# Designing a minibinder for a Butyrivibrio cyclic nucleotide-binding domain protein

The surface this binder covers is mostly helical, with nonpolar side chains interspersed among polar and charged ones. It belongs to a cyclic nucleotide-binding domain-containing protein from Butyrivibrio, and the binder is an 82-residue miniprotein with three helices. All structures and binding outcomes here are computed predictions, not experimental measurements.

Target sequence: MTDKHTVITNLKGYEDGQVVFNEGDDSCCMYDVQKGKVGIFLNYGTDKQKKIAEIGAGRVFGEMGMVEGLPRSATAVSLSEFTVLAVITWETLSLYFKAKPSRVVQIMQHTSDRLRVTTKANSGLRASVEQTIEKIENGCSREDASKLLRKALENVEQAFAENK

Starting binder: MLTKRFKKVYKFLVKAFAGMDNEELKAVLKVIKKEKKKRYKKLKELSDDEIVDVYDILLLQLYIDLIEYLKEKIKENRKKSQ

Computed backbone of the complex, before any changes:
């Protein structure tokens, strides 16, 4: 079914300033914010601390470490007097997406957003775009796809030329 | 095909879909198809002078790959029930 029903299987409450997880921790679950909000920080607790995102109700966080099998890349901290998070593990992941199919779209968008931040100067991006040119035909007209993909390739080539 | 990170998201989602029946798979498929159509429309509406975001193109490919997977999975499940 759609997002009409909430699966609430493992809820945890957090107070303002309480740490949900630290950078470097094992990534064994992801979270869906039920109430309140969470801040995502680099170098938390140091003079170089930087907040890089705020995640509010209806949003997922902590998924990329779980997806990639890597430690937490940042520290997550409650920013509300009372924050409620649903904890999603590998064992409950299928049930979660059965209950909330639209969260699939959110996870895909998060990947794109994070890729932009981490790979601007990626020397392999041109090859990836070229491979995508060949495969996107199923989703759009061939003429429109070719135009969009050539514009995308030109943007990549321009970006590399400017970085020389 | 896709960057290493997009491939990992693809595998993660496919693993999550493995326990779903066809009604549940169709619900996910409907959501993904709707979003793909919306994103493609936005890209198609860009004027010739506007910059195409390369990562939006790669994301569109991820949508296409998942749609193809879901359609094939639904088809396979129908054959098993026959």

Each trial mutates the incumbent, the best binder so far, and is compared with it.

## Trial 1

What does E68Y do in the binder's third helix?

Predicted binding is about the same. The binder's Glu68 has no lasting contact with the target, whereas tyrosine lies against target Arg142. The binder also shifts, and its Phe6 loses target Ser112 and Leu115, so gains and losses may cancel. The incumbent stays.

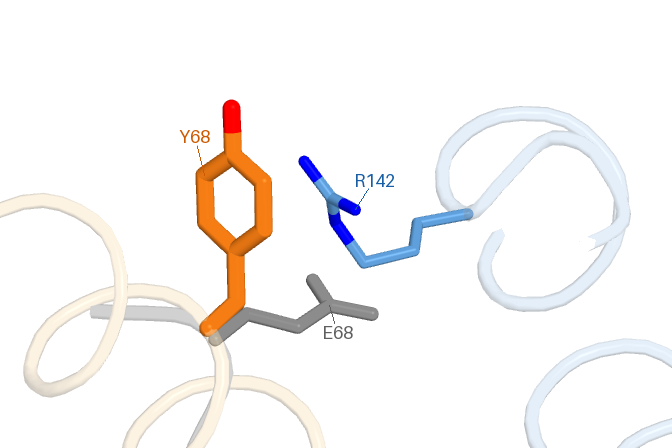
E68Y beside target Arg142, with the old binder laid onto the new pose; in close-ups the old side chain is gray, the new one orange and target residues blue. These views use one predicted model apiece and draw its polar contacts as dashes; a bond that most other predictions lack is treated as absent in the text.

## Trial 2

How does F12M+L13Y+L43N, spanning the first two helices, fare?

The combination is predicted to weaken binding and is dropped. Phe12 nestles among target Met66, Val67, Trp90, Leu93 and Phe97; methionine loses Met66 and Phe97. Tyr13 keeps leucine's neighbors, adds target Ile107 and hydrogen-bonds to the target backbone. Asn43 only grazes target Leu148, which leucine rests against. Lost nonpolar contact is a plausible cause, but no single mutation can be blamed.

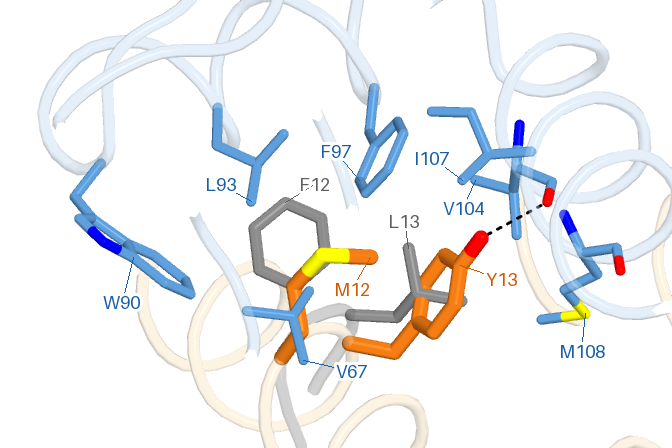
F12M+L13Y with target Val67, Trp90, Leu93, Phe97, Val104, Ile107 and Met108.

## Trial 3

What follows when Y63F removes a hydroxyl from the third helix?

Predicted binding is stronger, and Y63F enters the incumbent. Tyrosine touches target Met108, while phenylalanine reaches both Met108 and Val105. A plain aromatic ring probably suits these nonpolar neighbors, since a hydroxyl is costly to bury without a partner. The binder also repositions, which may contribute.

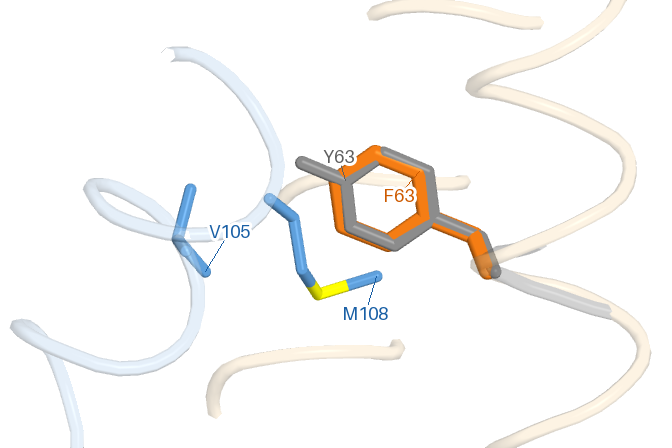
Y63F with target Val105 and Met108, the old binder laid onto the new pose.

## Trial 4

What is the effect of V28D in the second helix?

The binder is far less likely to bind, by the model, and the mutation is rejected. Val28 sits at the edge of contact with target Phe97, Pro101 and Val104. With aspartate, no reliable complex is predicted. Burying a charge among these nonpolar groups could disrupt either the interface or the binder's own fold.

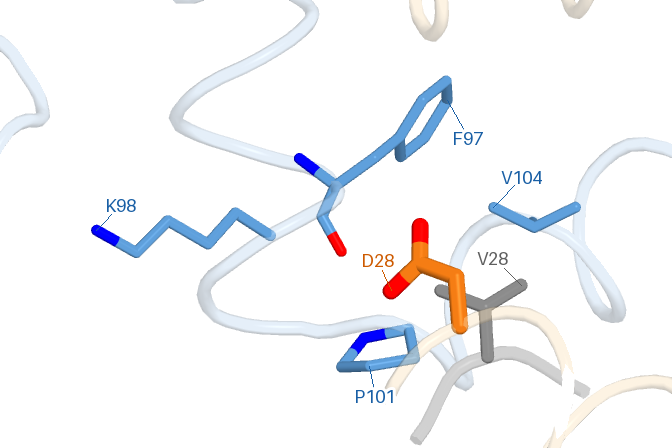
V28D near target Phe97, Lys98, Pro101 and Val104.

## Trial 5

How does L13Q in the first helix compare?

Predicted binding is much weaker, so Leu13 stays. Leucine meets target Phe97, Val104 and Met108; glutamine keeps the last two but loses Phe97. Its polar amide is probably a poor match for this oily patch, where it finds no hydrogen bond with the target to repay the loss of water.

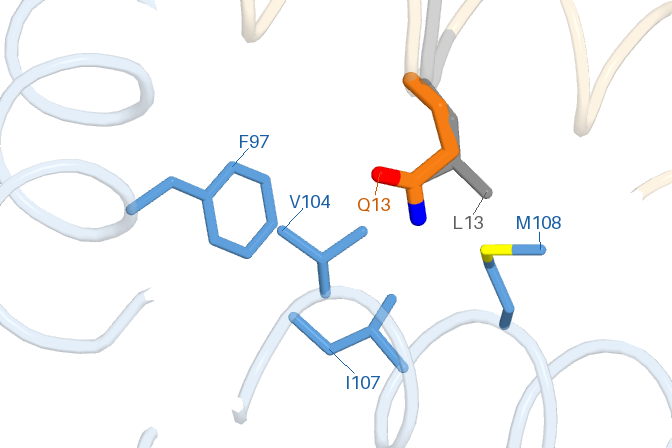
L13Q among target Phe97, Val104, Ile107 and Met108.

## Trial 6

What happens when A27W enlarges a side chain in the second helix?

It is predicted to weaken binding and is set aside. Alanine just brushes target Pro101, whereas tryptophan presses against Pro101, Met1 and Thr2. The binder moves, and its Ile57 and Leu58 leave target Leu153. The ring's added contacts may come at the expense of fit elsewhere.

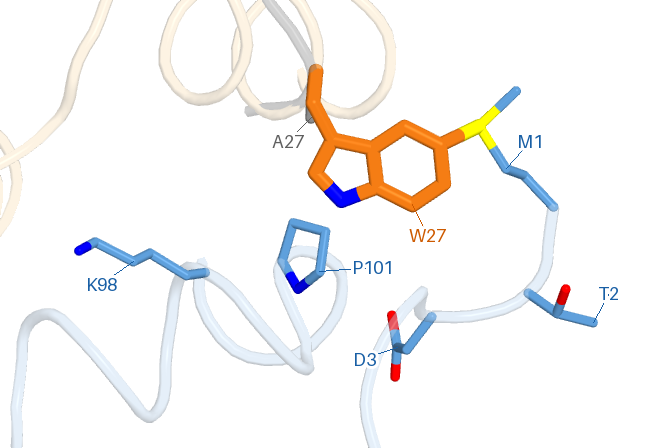
A27W near target Met1, Thr2 and Pro101, the old binder laid onto the new pose.

## Trial 7

What does Y55I change in the third helix?

Predicted binding is essentially unchanged, and the incumbent keeps tyrosine. Both side chains rest against target Ser112, Leu115 and Arg116. This suggests that the position supplies nonpolar bulk, with no particular need for a ring or hydroxyl.

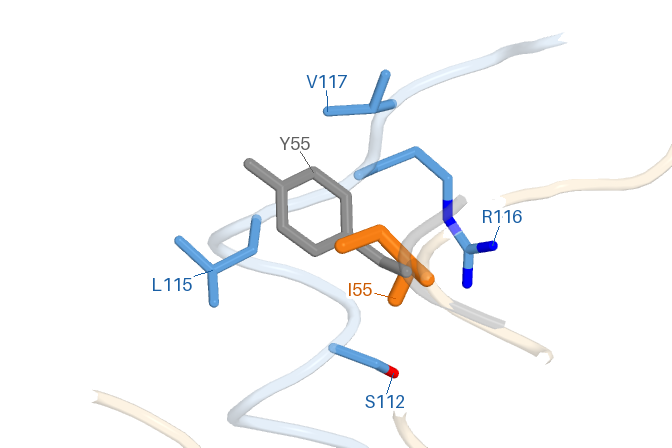
Y55I beside target Ser112, Leu115 and Arg116.

## Trial 8

How does V9T affect the first helix's fit?

The mutation is predicted to strengthen binding and is carried forward. Valine lies against target Thr111. Threonine, nearly the same shape, preserves that contact and adds a hydrogen bond to it. The hydroxyl probably helps because it has a partner without needing extra room, though the binder's placement also changes.

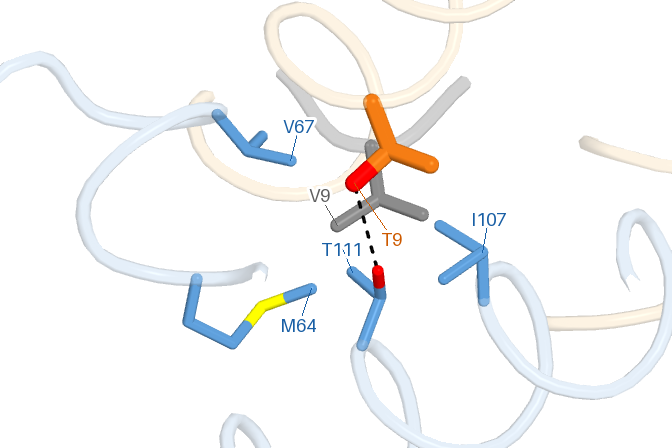
V9T with target Met64, Val67, Ile107 and Thr111.

## Trial 9

What comes of V28W in the second helix?

Predicted binding is far weaker, and Val28 remains. Valine only skims target Pro101 and Val104, yet tryptophan leaves the model without a dependable binding arrangement. Together with the aspartate result, this suggests a tight, nonpolar space that accepts neither charge nor great bulk.

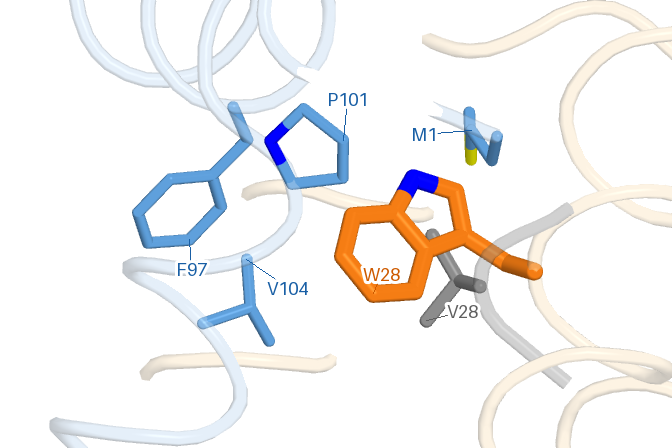
V28W near target Met1, Phe97, Pro101 and Val104.

## Trial 10

What does R5A+E35L+L58Q, one mutation in each helix, do?

This variant is much less likely to bind, by the model, and is discarded. In the incumbent, Arg5 forms a salt bridge with target Glu68, although it lies near the positive Arg114. Glu35 touches target Val105, and Leu58 meets target Ser128 and Val129. The variant has no trustworthy predicted placement. Removing the salt bridge or making position 58 polar could matter, but the effects cannot be separated.

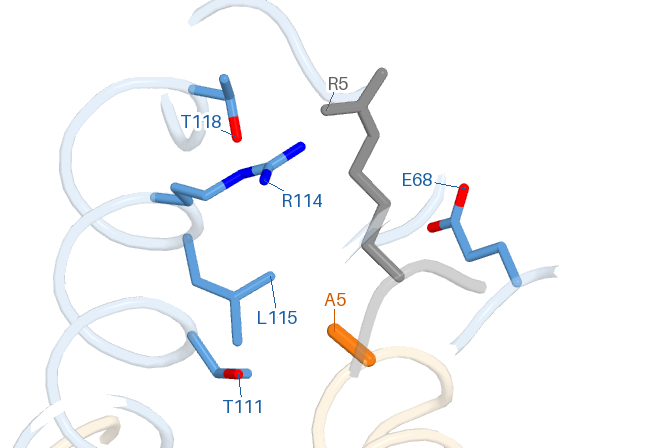
R5A with target Glu68, Thr111, Arg114, Leu115 and Thr118.

## Trial 11

What results from trimming the third helix with I57V?

Predicted binding is stronger, and Val57 joins the incumbent. Isoleucine contacts target Val129, Thr132 and Ile133; valine trades Val129 for Leu148. Binder Asp65 also gains a salt bridge with target Lys135. The smaller side chain may let this region settle differently, though the contacts offer no clear explanation.

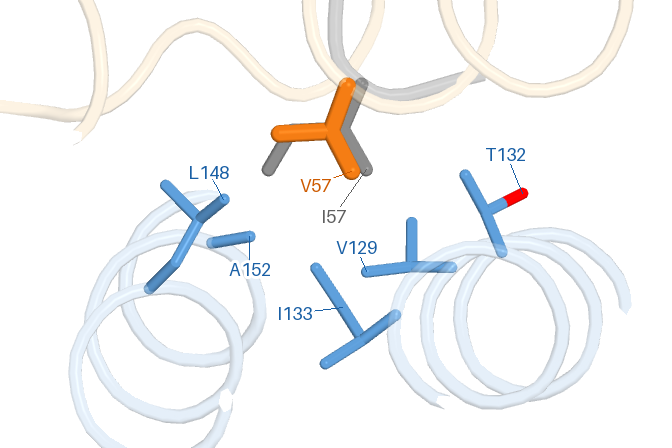
I57V among target Val129, Thr132, Ile133, Leu148 and Ala152.

## Trial 12

How does K15R+E24G+V57I, again involving all three helices, turn out?

The set is predicted to strengthen binding and becomes the incumbent. Arg15 lies against target Trp90, as lysine does. Gly24 gives up glutamate's salt bridge to target Lys98, but binder Asp21 forms one and Glu23 moves into contact. The restored Ile57 loses valine's contacts and only grazes target Ala152. Rearrangement around Lys98 may help, but no mutation can take sole credit, and this does not show that isoleucine is better than valine.

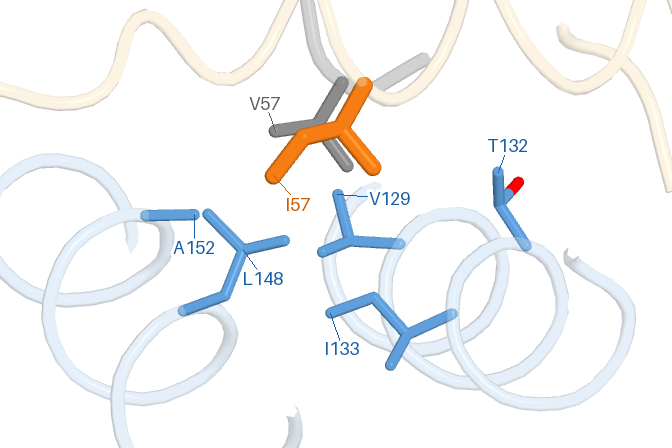
V57I with target Val129, Thr132, Ile133, Leu148 and Ala152.

## Trial 13

What is the outcome of E23Y+A27G+R39P in the second helix?

Predicted binding is weaker, so none is retained. Tyr23 still touches target Lys98 but lacks glutamate's salt bridge. Gly27, like alanine, hardly reaches target Pro101. Pro39 loses arginine's hydrogen bond to target Gln109. Glycine and proline also tend to destabilize helices, so lost polar contacts and a less stable helix are both possible causes.

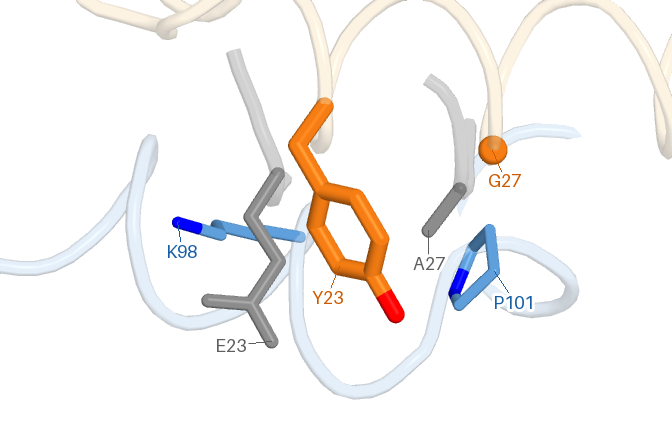
E23Y+A27G beside target Lys98 and Pro101.

## Trial 14

What does Y40E do in the second helix?

It makes no appreciable difference to predicted binding, and Tyr40 stays. Tyrosine touches the target in the starting design but has no persistent contact in the incumbent, and neither does glutamate. The binder shifts, yet this position appears to contribute little to the interface.

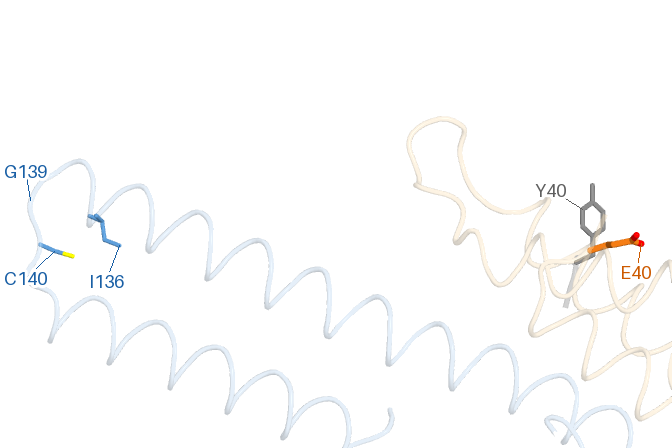
Y40E with target Ile136, Gly139 and Cys140.

## Trial 15

How does the third helix respond to L59R?

The binder is less likely to bind, by the model, and the incumbent stands. Leucine rests on target Met108 and Gln109. Arginine hydrogen-bonds to the backbone of both and of Thr111, but loses the nonpolar contact with Met108. The binder also moves, drawing its Phe6 away from target Ser112 and Leu115. The new bonds apparently do not repay these losses.

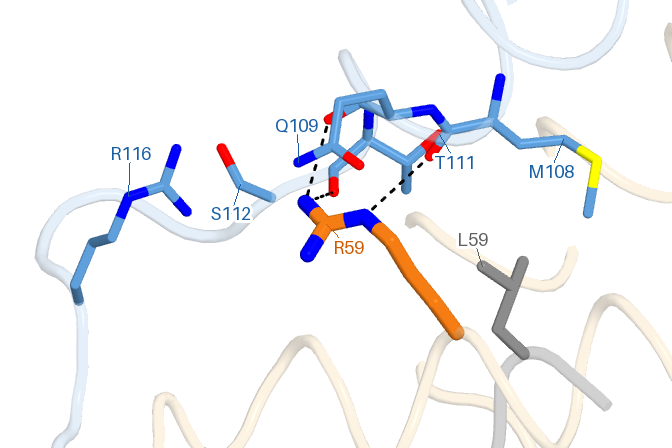
L59R with target Met108, Gln109, Thr111, Ser112 and Arg116.

## Trial 16

What about L59Q at the same position?

This mutation is predicted to weaken binding, and Leu59 is kept. Glutamine replaces leucine's packing with hydrogen bonds to target Gln109, Ser112 and the Met108 backbone. Because it is neutral, charge alone cannot explain both results at this position. Nonpolar contact with Met108 seems to matter more than extra hydrogen bonds.

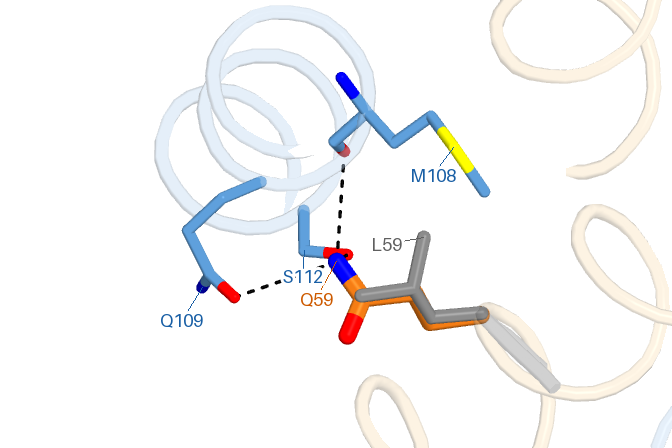
L59Q with target Met108, Gln109 and Ser112.

## Trial 17

What happens with G24K near the start of the second helix?

Predicted binding is far weaker, so Gly24 remains. Glycine scarcely meets target Lys98, whereas lysine puts a second positive charge against it. The binder shifts, and its Asp21 and Glu23 both lose their salt bridges to Lys98. Repulsion and crowding probably disrupt this group of charges.

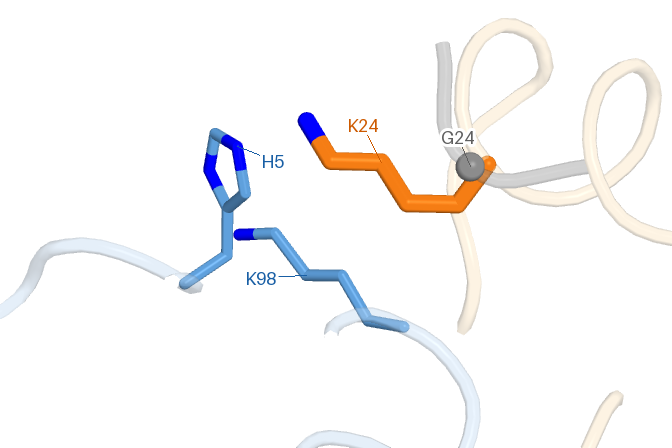
G24K near target His5 and Lys98.

## Trial 18

What is the effect of D53N in the loop before the third helix?

Predicted binding holds about level, and the incumbent is unchanged. Aspartate forms a salt bridge with target Arg116. Asparagine still touches Arg116 and hydrogen-bonds to target Ser112 and the Val117 backbone. As the binder shifts, its Asp56 also loses a bridge to Arg116, while Asp48 gains one to target Arg126. These exchanges may roughly balance.

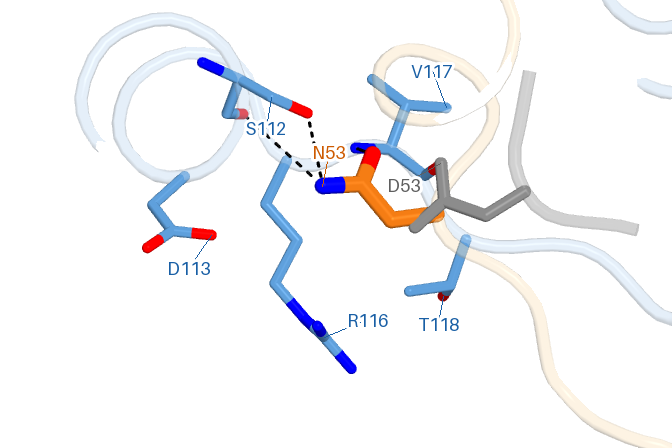
D53N with target Ser112, Arg116 and Val117, the old binder laid onto the new pose.

## The final design

The best design overall comes from trial 12 and carries V9T+K15R+E24G+Y63F, with position 57 back at its original isoleucine. Its predicted binding is far stronger than the starting binder's, and its interface is modelled with confidence.

Final binder: MLTKRFKKTYKFLVRAFAGMDNEGLKAVLKVIKKEKKKRYKKLKELSDDEIVDVYDILLLQLFIDLIEYLKEKIKENRKKSQ

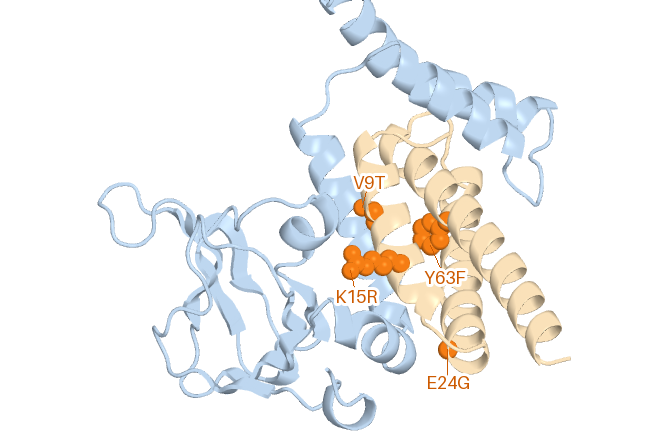
The final complex, with the target pale blue, the binder pale orange and side chains that differ from the start as orange spheres.

## What this target wants from a binder

The predictions favor a nonpolar center. Binder Phe12 sits among target Met66, Val67, Trp90, Leu93, Phe97 and Ile107, with Leu13 against Phe97 and Val104. Binder Leu59, Leu62, Phe63 and Leu66 gather around target Met108. Position 63 does better with phenylalanine than tyrosine, and position 28, beside target Pro101, seems to need a compact nonpolar residue such as valine. Position 55 accepts tyrosine or isoleucine.

Polar groups are favored where they find partners while preserving the packing, as binder Thr9 does with target Thr111. In the final model, binder Asp21 and Glu23 pair with target Lys98, Arg5 with target Glu68, and Asp53 and Asp56 with target Arg116, though asparagine also serves at 53.

The predictions argue against polar replacements for Leu13 or Leu59, great bulk at 27 or 28, a negative charge at 28, and a positive charge at 24 beside target Lys98.